Researcher: A cysteine sits amid the strands of this site on the major tail protein from Enterobacterales, facing a two-helix minibinder of 65 residues.

Target: MAYNIPNGSRVHIASKYGDEVKFSAASNAEEVVLTVEAAAGISKGDIVHVSSGWKKASGAYRVKAVTEKSITLEGLDTTDKNTFPAGGGAGSLKKVLSWEVMPQVMTISTEGGEQQTQEVQFLEDEQAETIDTYKNGVVQVYTFAHDAKQSIRKLLMKLDDSKQITAIRFYNKRAAEDRYYTASVSFQRVTNTAMNEVENVTACLSLKSDMQIYTNAE

Starting binder: SDEAEIRRLQQFERKVIQEHRQENAGDPAQFRRVKRQVIRRFGQAFRQLRAEVRRRRAQRQHHHQ

Predicted complex (target, then binder):
């Protein structure tokens, strides 16, 4: 089992969702407002996985405000009608109910520190590419120690089998930032290894949305 | 073994490339962009794995002094 860095940032993968909520319209606004029949069960601060008729609006977002019949998504600017044609934004969303933590790197060397540096470089690299492209051209790769009893293994296998696009949370503890996006999962299947030593497995996340960055400091 | 870990990562990289080829069958330019990223990210993962292998070997040799 790899040791976690004490101040390390963590990647989380959504493991459970609430019921689907359909929205009949999405506004053209600096922060999009979704029209729903009932916003029951959704609160300010929730993270929602959104599938919109506007491809660029599909992703993972923090809820900024809720009324009986509307949900406002933090930071999603839909004012450009070339990207967000009026009347085309209807879709569905579901609230993330729980997250599984992806283990950091397979080994932490007390003398090295290279794994911490590579993890930071990886995230900066992925952020820049996500900002520049809407297509699924951004890839993240994680290698970590495998424990057959960890629920994260079952989740990764399930996502790999289904190719279900799922919400990802990256928490940057040092910056007090949360980053949200959606991705599909490919997971390395190890079928012939039942060894006593630490076994490493690799997951590949292929980003399917822009990254939303939210601060938690007031 | 260390060699087996490296081979499994190579096989997984090929699987990931094939998955993206299928997904982007209608867009060869997009496939080439994604493939470049896959190769780059797996290159970083291979470097990390090789560094880990070196640490394991150094620790085993130190243990035998």
């Amino acid at each position: 089992m790899a040791y976690n860095i004490p101040n390390g940032s963590r990647v989380h993968i959504a493991s459970k969702y609430g019921d689907e909520v359909k929205f009949s319209a999405a506004s053209n606004a600096e922060e999009v407002v979704l029209t729903v029949e009932a916003a029951a069960g959704i609160s300010k601060g929730d993270i929602v996985h959104v599938s919109s008729g506007w491809k660029k609006a599909s992703g993972a977002y923090r809820v900024k405000a809720v009324t009986e019949k509307s949900i406002t998504l933090e930071g999603l600017d839909t004012t450009d009608k070339n990207t967000f044609p009026a009347g085309g934004g209807a879709g569905s969303l579901k609230k993330v109910l729980s997250w599984e933590v992806m283990p950091q790197v397979m080994t932490i060397s007390t003398e090295g520190g290279e794994q911490q540096t590579q993890e930071v470089q990886f995230l900066e690299d992925e952020q820049a590419e996500t900002i520049d492209t809407y297509k699924n051209g951004v890839v993240q790769v994680y290698t970590f120690a495998h424990d057959a009893k960890q629920s994260i293994r079952k989740l990764l296998m399930k996502l790999d089998d289904s190719k279900q696009i799922t919400a990802i949370r990256f928490y940057n503890k040092r910056a007090a930032e949360d980053r949200y996006y959606t991705a599909s999962v490919s997971f390395q299947r190890v079928t012939n290894t039942a060894m006593n030593e630490v076994e490493n497995v690799t997951a590949c996340l292929s980003l399917k949305s822009d990254m939303q960055i939210y601060t938690n400091a007031e | 073994s260390d060699e087996a870990e490296i081979r499994r990562l190579q096989q997984f990289e090929r699987k990931v490339i094939q998955e993206h080829r299928q997904e982007n069958a209608g867009d060869p330019a997009q496939f080439r962009r994604v493939k470049r990223q896959v190769i780059r990210r797996f290159g970083q993962a291979f470097r990390q794995l090789r560094a880990e292998v070196r640490r394991r070997r150094a620790q085993r040799q130190h243990h035998h002094q």

Modeller: That is the target's Cys204. All structures and binding outcomes here are computed, with nothing measured in an assay. Residues numbered above 100 are the target's, and the rest are the binder's.

Researcher: The starting design is the current lead. Its Arg8 grazes Gln188, while Phe12 lies against Ser186, Phe187, Gln188, Thr202, Ala203 and Cys204. Is a candidate with p.Arg8Met and p.Phe12Pro predicted to bind more strongly or more weakly?

Modeller: Far more weakly, with no reliable pose predicted. Proline probably disrupts the first helix while removing broad aromatic packing, though the two substitutions aren't separated.

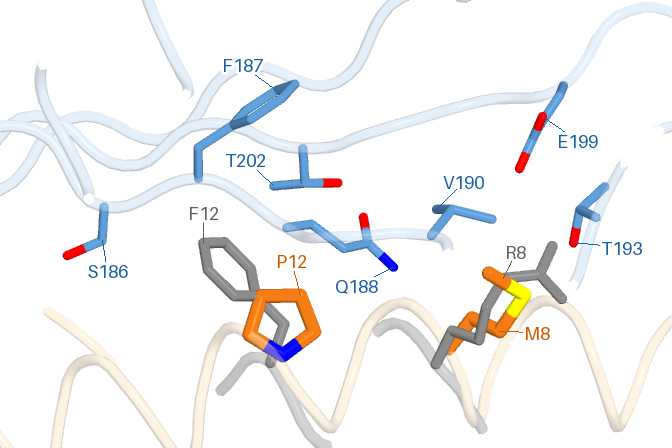
Binder p.Phe12Pro and p.Arg8Met overlaid on the earlier pose near Phe187, Gln188 and Thr202, with old side chains gray, new ones orange and target residues blue. In every panel, a dashed line is a polar contact in that particular model; the text follows the consensus of the predictions, so the two can differ.

Researcher: Phe42 rests on Val141, and Arg56 just reaches Asn200. Would you expect p.Phe42Thr with p.Arg56Asn to loosen the hold?

Modeller: Yes, the predicted hold loosens, and the placement becomes uncertain. Threonine may be too small and polar to cover Val141.

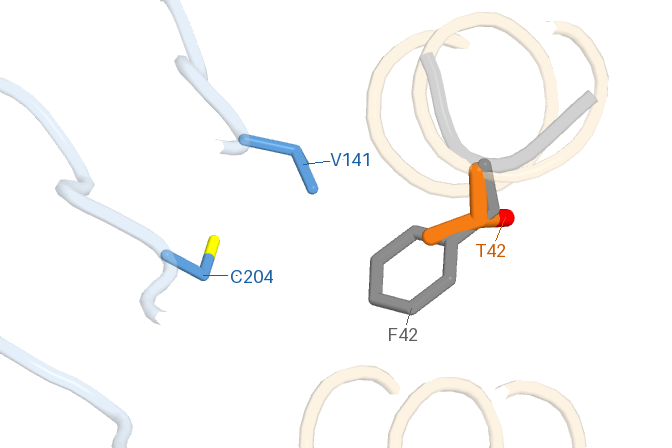
Binder p.Phe42Thr beside target Val141 and Cys204.

Researcher: Ala45 brushes Val141 and Thr143, and Gln48 brushes Val105. What is the expected effect of p.Ala45Trp with p.Gln48Asn?

Modeller: They are expected to diminish binding. Trp45 presses against Val141 and Thr143, Asn48 loses contact, and the binder shifts, bringing Arg8 onto Gln188. The bulky ring may displace a better fit.

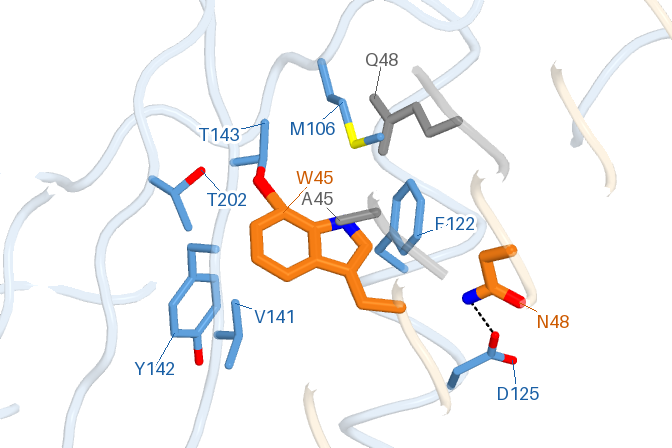
Binder p.Ala45Trp and p.Gln48Asn near target Met106, Val141 and Thr143.

Researcher: Lys15 forms a salt bridge with Asp160, although close to the like-charged Lys163. Suppose p.Lys15Leu were introduced with p.Gln48Tyr, beside Val105. What would happen?

Modeller: Predicted binding would weaken greatly, leaving no dependable pose. Losing the salt bridge could be responsible, as could crowding by tyrosine.

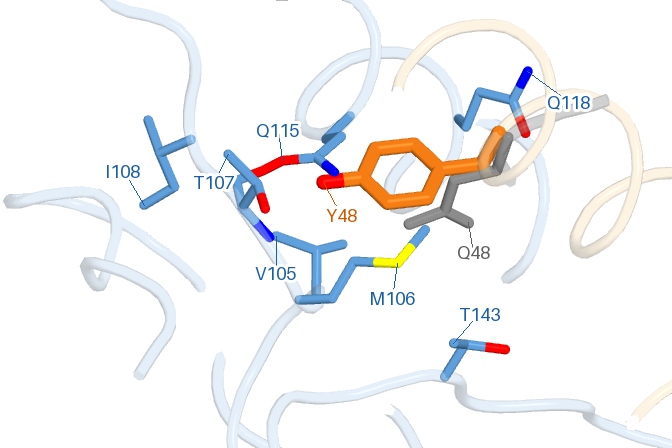
Binder p.Gln48Tyr overlaid on the earlier pose near target Val105, Thr107 and Ile108.

Researcher: Glu23 pairs with Lys208, and Phe42 covers Val141. What would you anticipate from p.Glu23Tyr with p.Phe42Gly?

Modeller: A steep decline in computed binding, without a convincing pose. A charge pair and a packing ring both disappear, and glycine probably destabilizes the second helix.

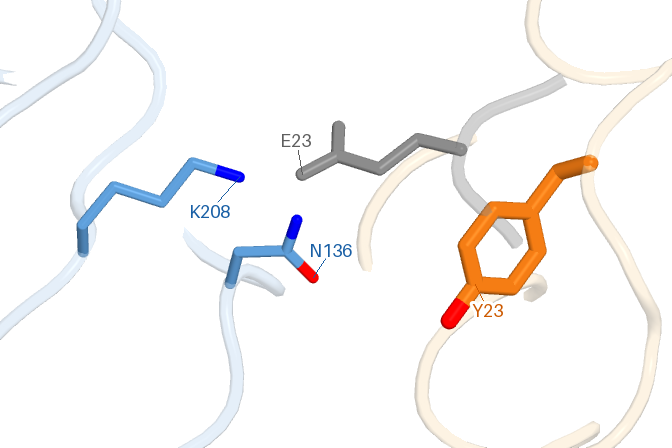
Binder p.Glu23Tyr overlaid on the earlier pose near target Asn136 and Lys208.

Researcher: Val16 sits on Cys204. Glu19 pairs with Lys163 and hydrogen-bonds to Ser186, despite the nearby acidic Asp160. Is p.Val16Met with p.Glu19Phe stronger or weaker in prediction?

Modeller: Much weaker, and no trustworthy pose is predicted. Phenylalanine cannot replace those polar bonds, and methionine may crowd the cysteine.

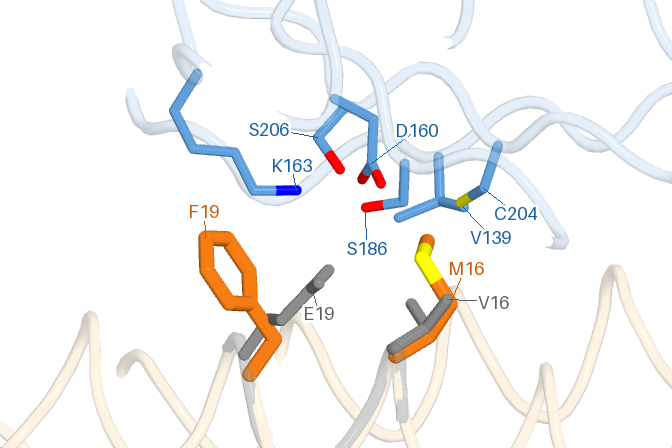
Binder p.Glu19Phe and p.Val16Met overlaid on the earlier pose near target Lys163, Ser186 and Cys204.

Researcher: Would you expect a looser hold from p.Val16Leu, at that Cys204 contact, together with p.Arg55Glu, where arginine skims Ser109?

Modeller: Yes, the modelled hold loosens. Leu16 still meets Cys204, and Glu55 skims Ile108 and Thr110. The binder moves, gaining hydrogen bonds elsewhere but losing Arg41's packing against Val139. Position 16 may have little spare room.

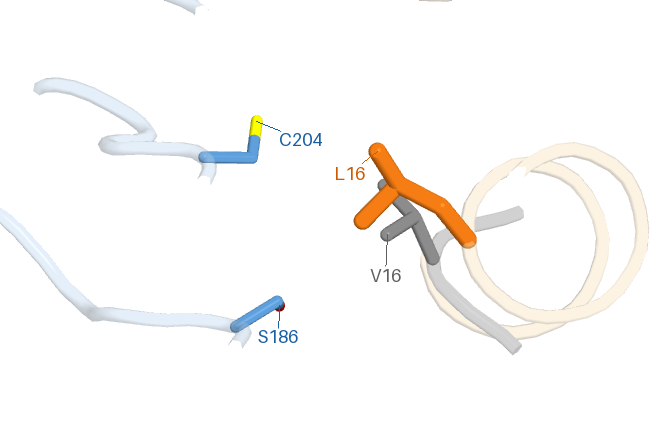
Binder p.Val16Leu beside target Ser186 and Cys204.

Researcher: Gln37 touches Val139 and hydrogen-bonds to the backbone there and at Gly137, while Glu23 pairs with Lys208. What effect is expected from p.Glu23Ser with p.Gln37Ala?

Modeller: Essentially none on predicted binding, so the current lead stays. In a shifted pose, Ser23 scarcely reaches Lys208 and Ala37 leans on Val138. Those polar bonds appear dispensable.

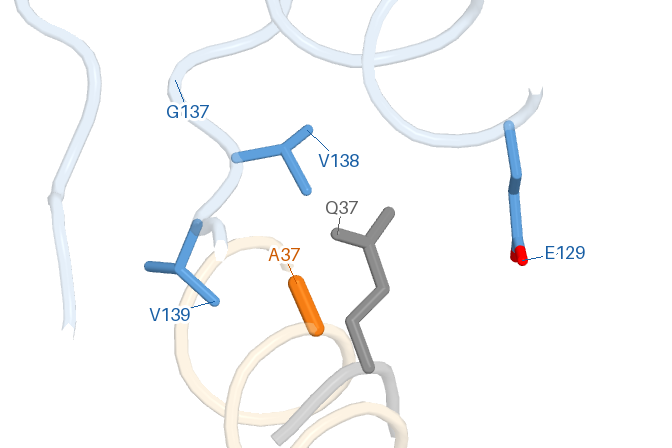
Binder p.Gln37Ala beside target Gly137, Val138 and Val139.

Researcher: Arg8 only grazes Gln188, and Arg40 has no lasting contact. Suppose p.Arg8Tyr and p.Arg40Lys were introduced?

Modeller: Predicted binding would improve, making this candidate the current lead. Tyr8 nestles against Gln188, Val190 and Val201, with hydrogen bonds to Gln188 and Thr202. Lys40 pairs with Glu129, while Ser1 and Glu5 engage the stretch from Glu197 to Glu199. Either the added packing or the charge pair could contribute.

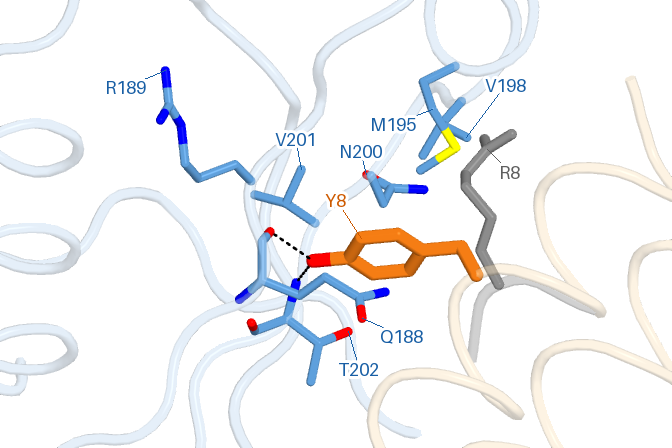
Binder p.Arg8Tyr among target Gln188, Val201 and Thr202.

Researcher: Ser1 now bonds to Glu197, backbone to backbone, and His20 hydrogen-bonds to Ser206. What would you anticipate from p.Ser1Gly with p.His20Ser?

Modeller: Essentially no change in computed binding, and neither is kept. Glycine preserves the backbone bond, which needs no side chain. Ser20 loses contact, suggesting that histidine's bond contributes little.

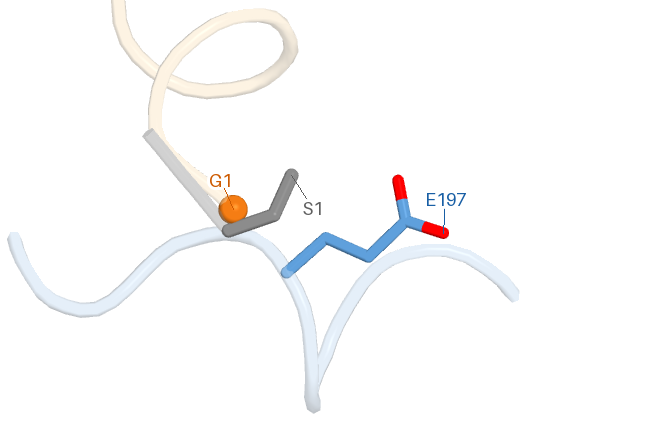
Binder p.Ser1Gly beside target Glu197.

Researcher: Arg41 pairs with Glu126, bonds to Val139's backbone and lies against Phe122, Val139 and Val141. Tyr8 fits around Gln188. Is p.Tyr8Val with p.Arg41Lys predicted stronger or weaker?

Modeller: Neither, it is predicted about on par with the current lead, which stays. Val8 keeps only the Gln188 packing. Lys41 pairs with Asp125 and still covers both target valines, so another long, positive side chain seems adequate.

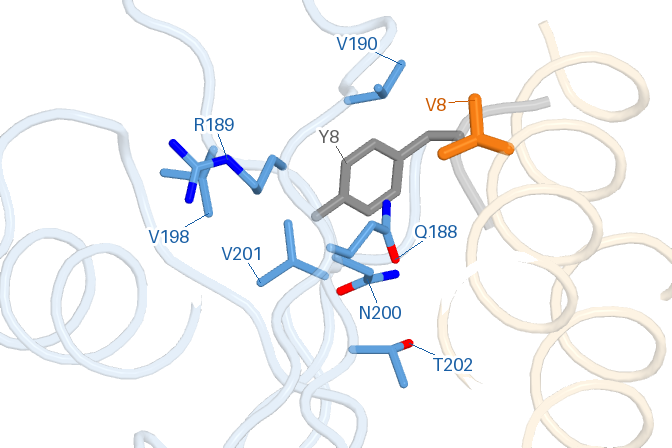
Binder p.Tyr8Val near target Gln188, Val190 and Val201.

Researcher: Would you expect p.Glu19Met with p.Arg41Tyr to loosen the hold? The old residues pair with Lys163 and Glu126, respectively.

Modeller: Yes, the predicted hold loosens sharply, and no clear pose emerges. Removing a salt bridge from each helix is a plausible cause.

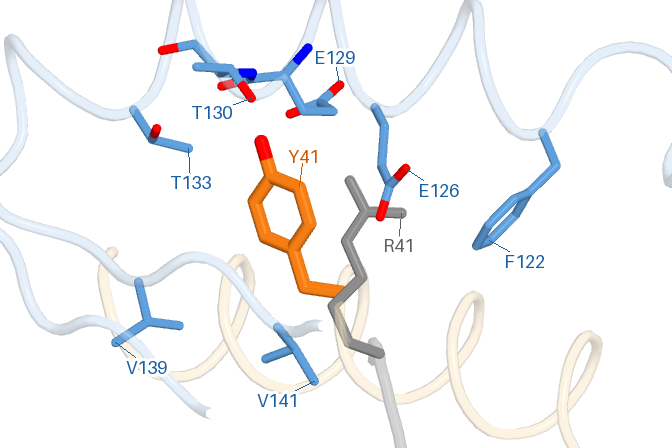
Binder p.Arg41Tyr near target Phe122, Glu126 and Val139.

Researcher: Ser1 has its backbone bond to Glu197, and Gln44 rests on Phe122. What is the expected effect of p.Ser1Arg with p.Gln44Trp?

Modeller: Binding is expected to diminish. Arg1 lies against Glu197 without that bond, Trp44 finds no stable partner, and Gln37 loses its Val139 packing. These losses may add up.

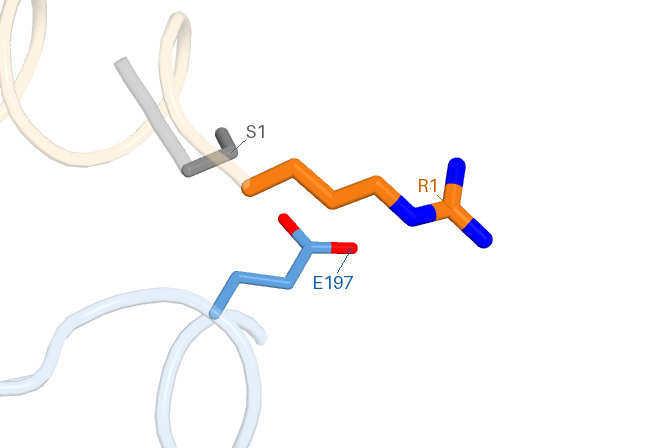
Binder p.Ser1Arg beside target Glu197.

Researcher: Glu19 engages Lys163 and Ser186, and Phe42 meets Val141. Suppose p.Glu19Asp and p.Phe42Ile were introduced?

Modeller: Modelled binding would weaken greatly. Asp19 retains glutamate's contacts, but Ile42 hardly reaches Val141. The binder shifts, gaining contacts at Tyr8 and Phe12 while losing some at Ser1 and Glu5. The missing ring seems the likelier cause, though the shorter acid could contribute.

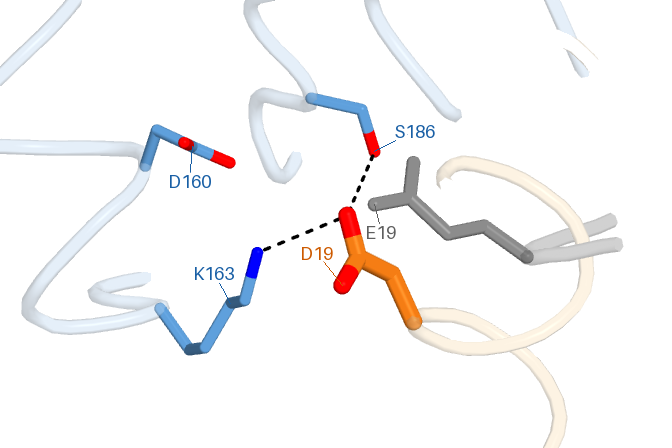
Binder p.Glu19Asp among target Asp160, Lys163 and Ser186.

Researcher: Tyr8 contacts Gln188, Val190, Val201 and Thr202, whereas Phe46 has no persistent target contact. What would you anticipate from p.Tyr8Arg with p.Phe46Leu?

Modeller: A large improvement in predicted binding, so both carry forward in the current lead. The restored Arg8 pairs with Glu199, and Leu46 stays off the target. Phe42 now reaches Cys204, Gln30 bonds to Tyr134's backbone, Glu5 returns to Asn200, and Ser1 releases Glu197. Leucine may let the helices settle differently, but its contacts don't explain the gain.

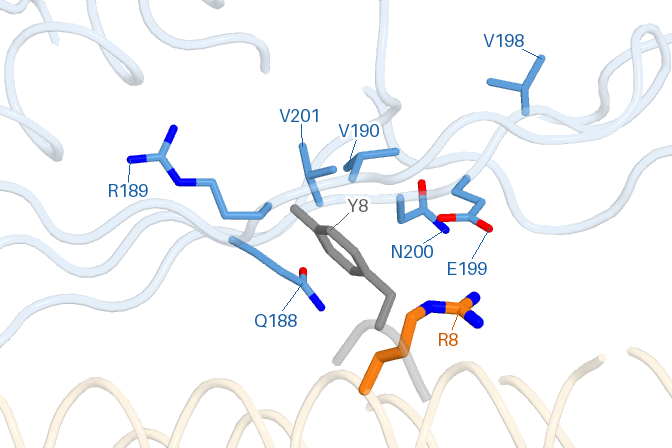
Binder p.Tyr8Arg near target Gln188, Glu199 and Asn200.

Researcher: Glu5 hydrogen-bonds to Asn200. Arg41 now pairs with Asp125, still contacting Val139 and Val141. Is p.Glu5Gly with p.Arg41Val predicted stronger or weaker?

Modeller: Far weaker in prediction. Gly5 loses contact, and the pose moves Val41 onto Ile108, Ser109 and Thr110, alongside Val141. Gln30 and Arg33 lose their bonds to the target backbone. Arginine's charge and reach probably help position this helix.

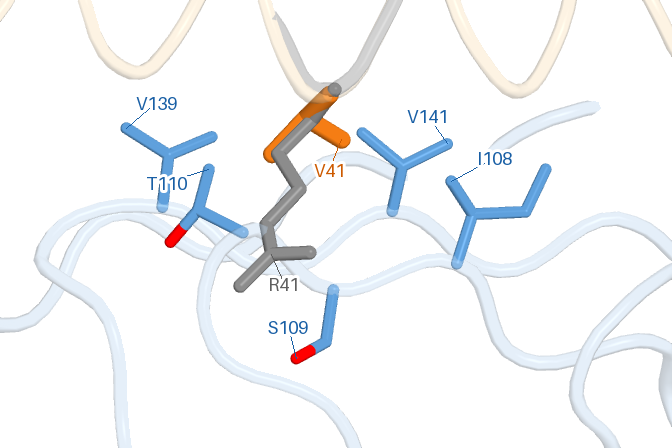
Binder p.Arg41Val near target Ile108, Ser109 and Val141, with the old binder overlaid on the new pose.

Researcher: Would you expect p.Gln30Val with p.Arg41Ile to loosen the hold? They replace the partners of Tyr134 and Asp125.

Modeller: Yes, the computed hold loosens. Val30 makes no lasting contact, and Ile41 meets Ser109, Val139 and Val141 in an altered pose. Nonpolar packing apparently cannot make up for the lost polar bonds.

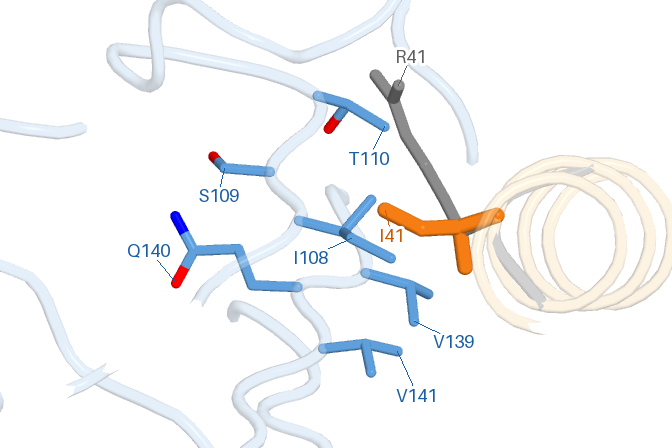
Binder p.Arg41Ile near target Ser109, Val139 and Val141, with the old binder overlaid on the new pose.

Researcher: Val34 lies on Gly137, and Arg41 spans Asp125, Val139 and Val141. What is the expected effect of p.Val34Ile with p.Arg41Leu?

Modeller: Binding is expected to diminish greatly. Ile34 only brushes Gly137 and Val139. Leu41 covers both target valines but lacks the salt bridge and backbone bond, and the displaced binder loses hydrogen bonds from Glu5, His20 and Arg33. The lost charge is again a likely contributor.

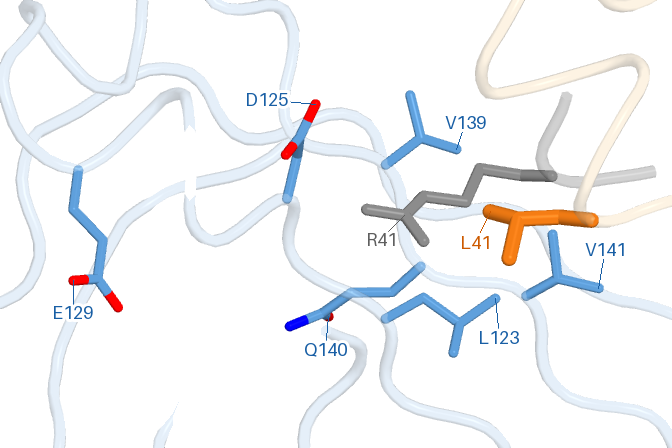
Binder p.Arg41Leu near target Asp125, Val139 and Val141.

Researcher: Which candidate ranks best overall?

Modeller: The one differing from the start by p.Arg40Lys and p.Phe46Leu. It is predicted to bind far better, with a confidently modelled interface. Neither residue steadily contacts the target in that complex, so the benefit may be indirect.

Its sequence: SDEAEIRRLQQFERKVIQEHRQENAGDPAQFRRVKRQVIKRFGQALRQLRAEVRRRRAQRQHHHQ

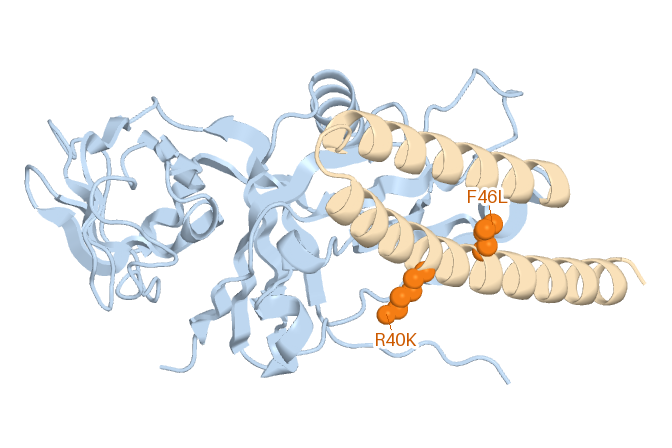
The whole complex, with the target pale blue, the binder pale orange, and binder Lys40 and Leu46 as orange spheres.

Researcher: What does this target want from a binder?

Modeller: The predictions favor a nonpolar centre, with aromatic Phe12 and Phe42 and compact Val16 around the target's Cys204 and Val141. Around it they favor complementary charges: Lys15 for Asp160, Glu19 for Lys163, and a long, positive residue at 41 that crosses Val139 toward Asp125 or Glu126. They also favor Leu46 in combination with Arg8 and Lys40.

Binder positions 20, 23 and 37 seem to tolerate smaller residues. The predictions discourage proline or glycine at helical contacts, uncharged residues at 41, losing the ring at 42, and extra bulk at 16, 44 or 45. Because the substitutions come in pairs, each single-position preference remains an inference.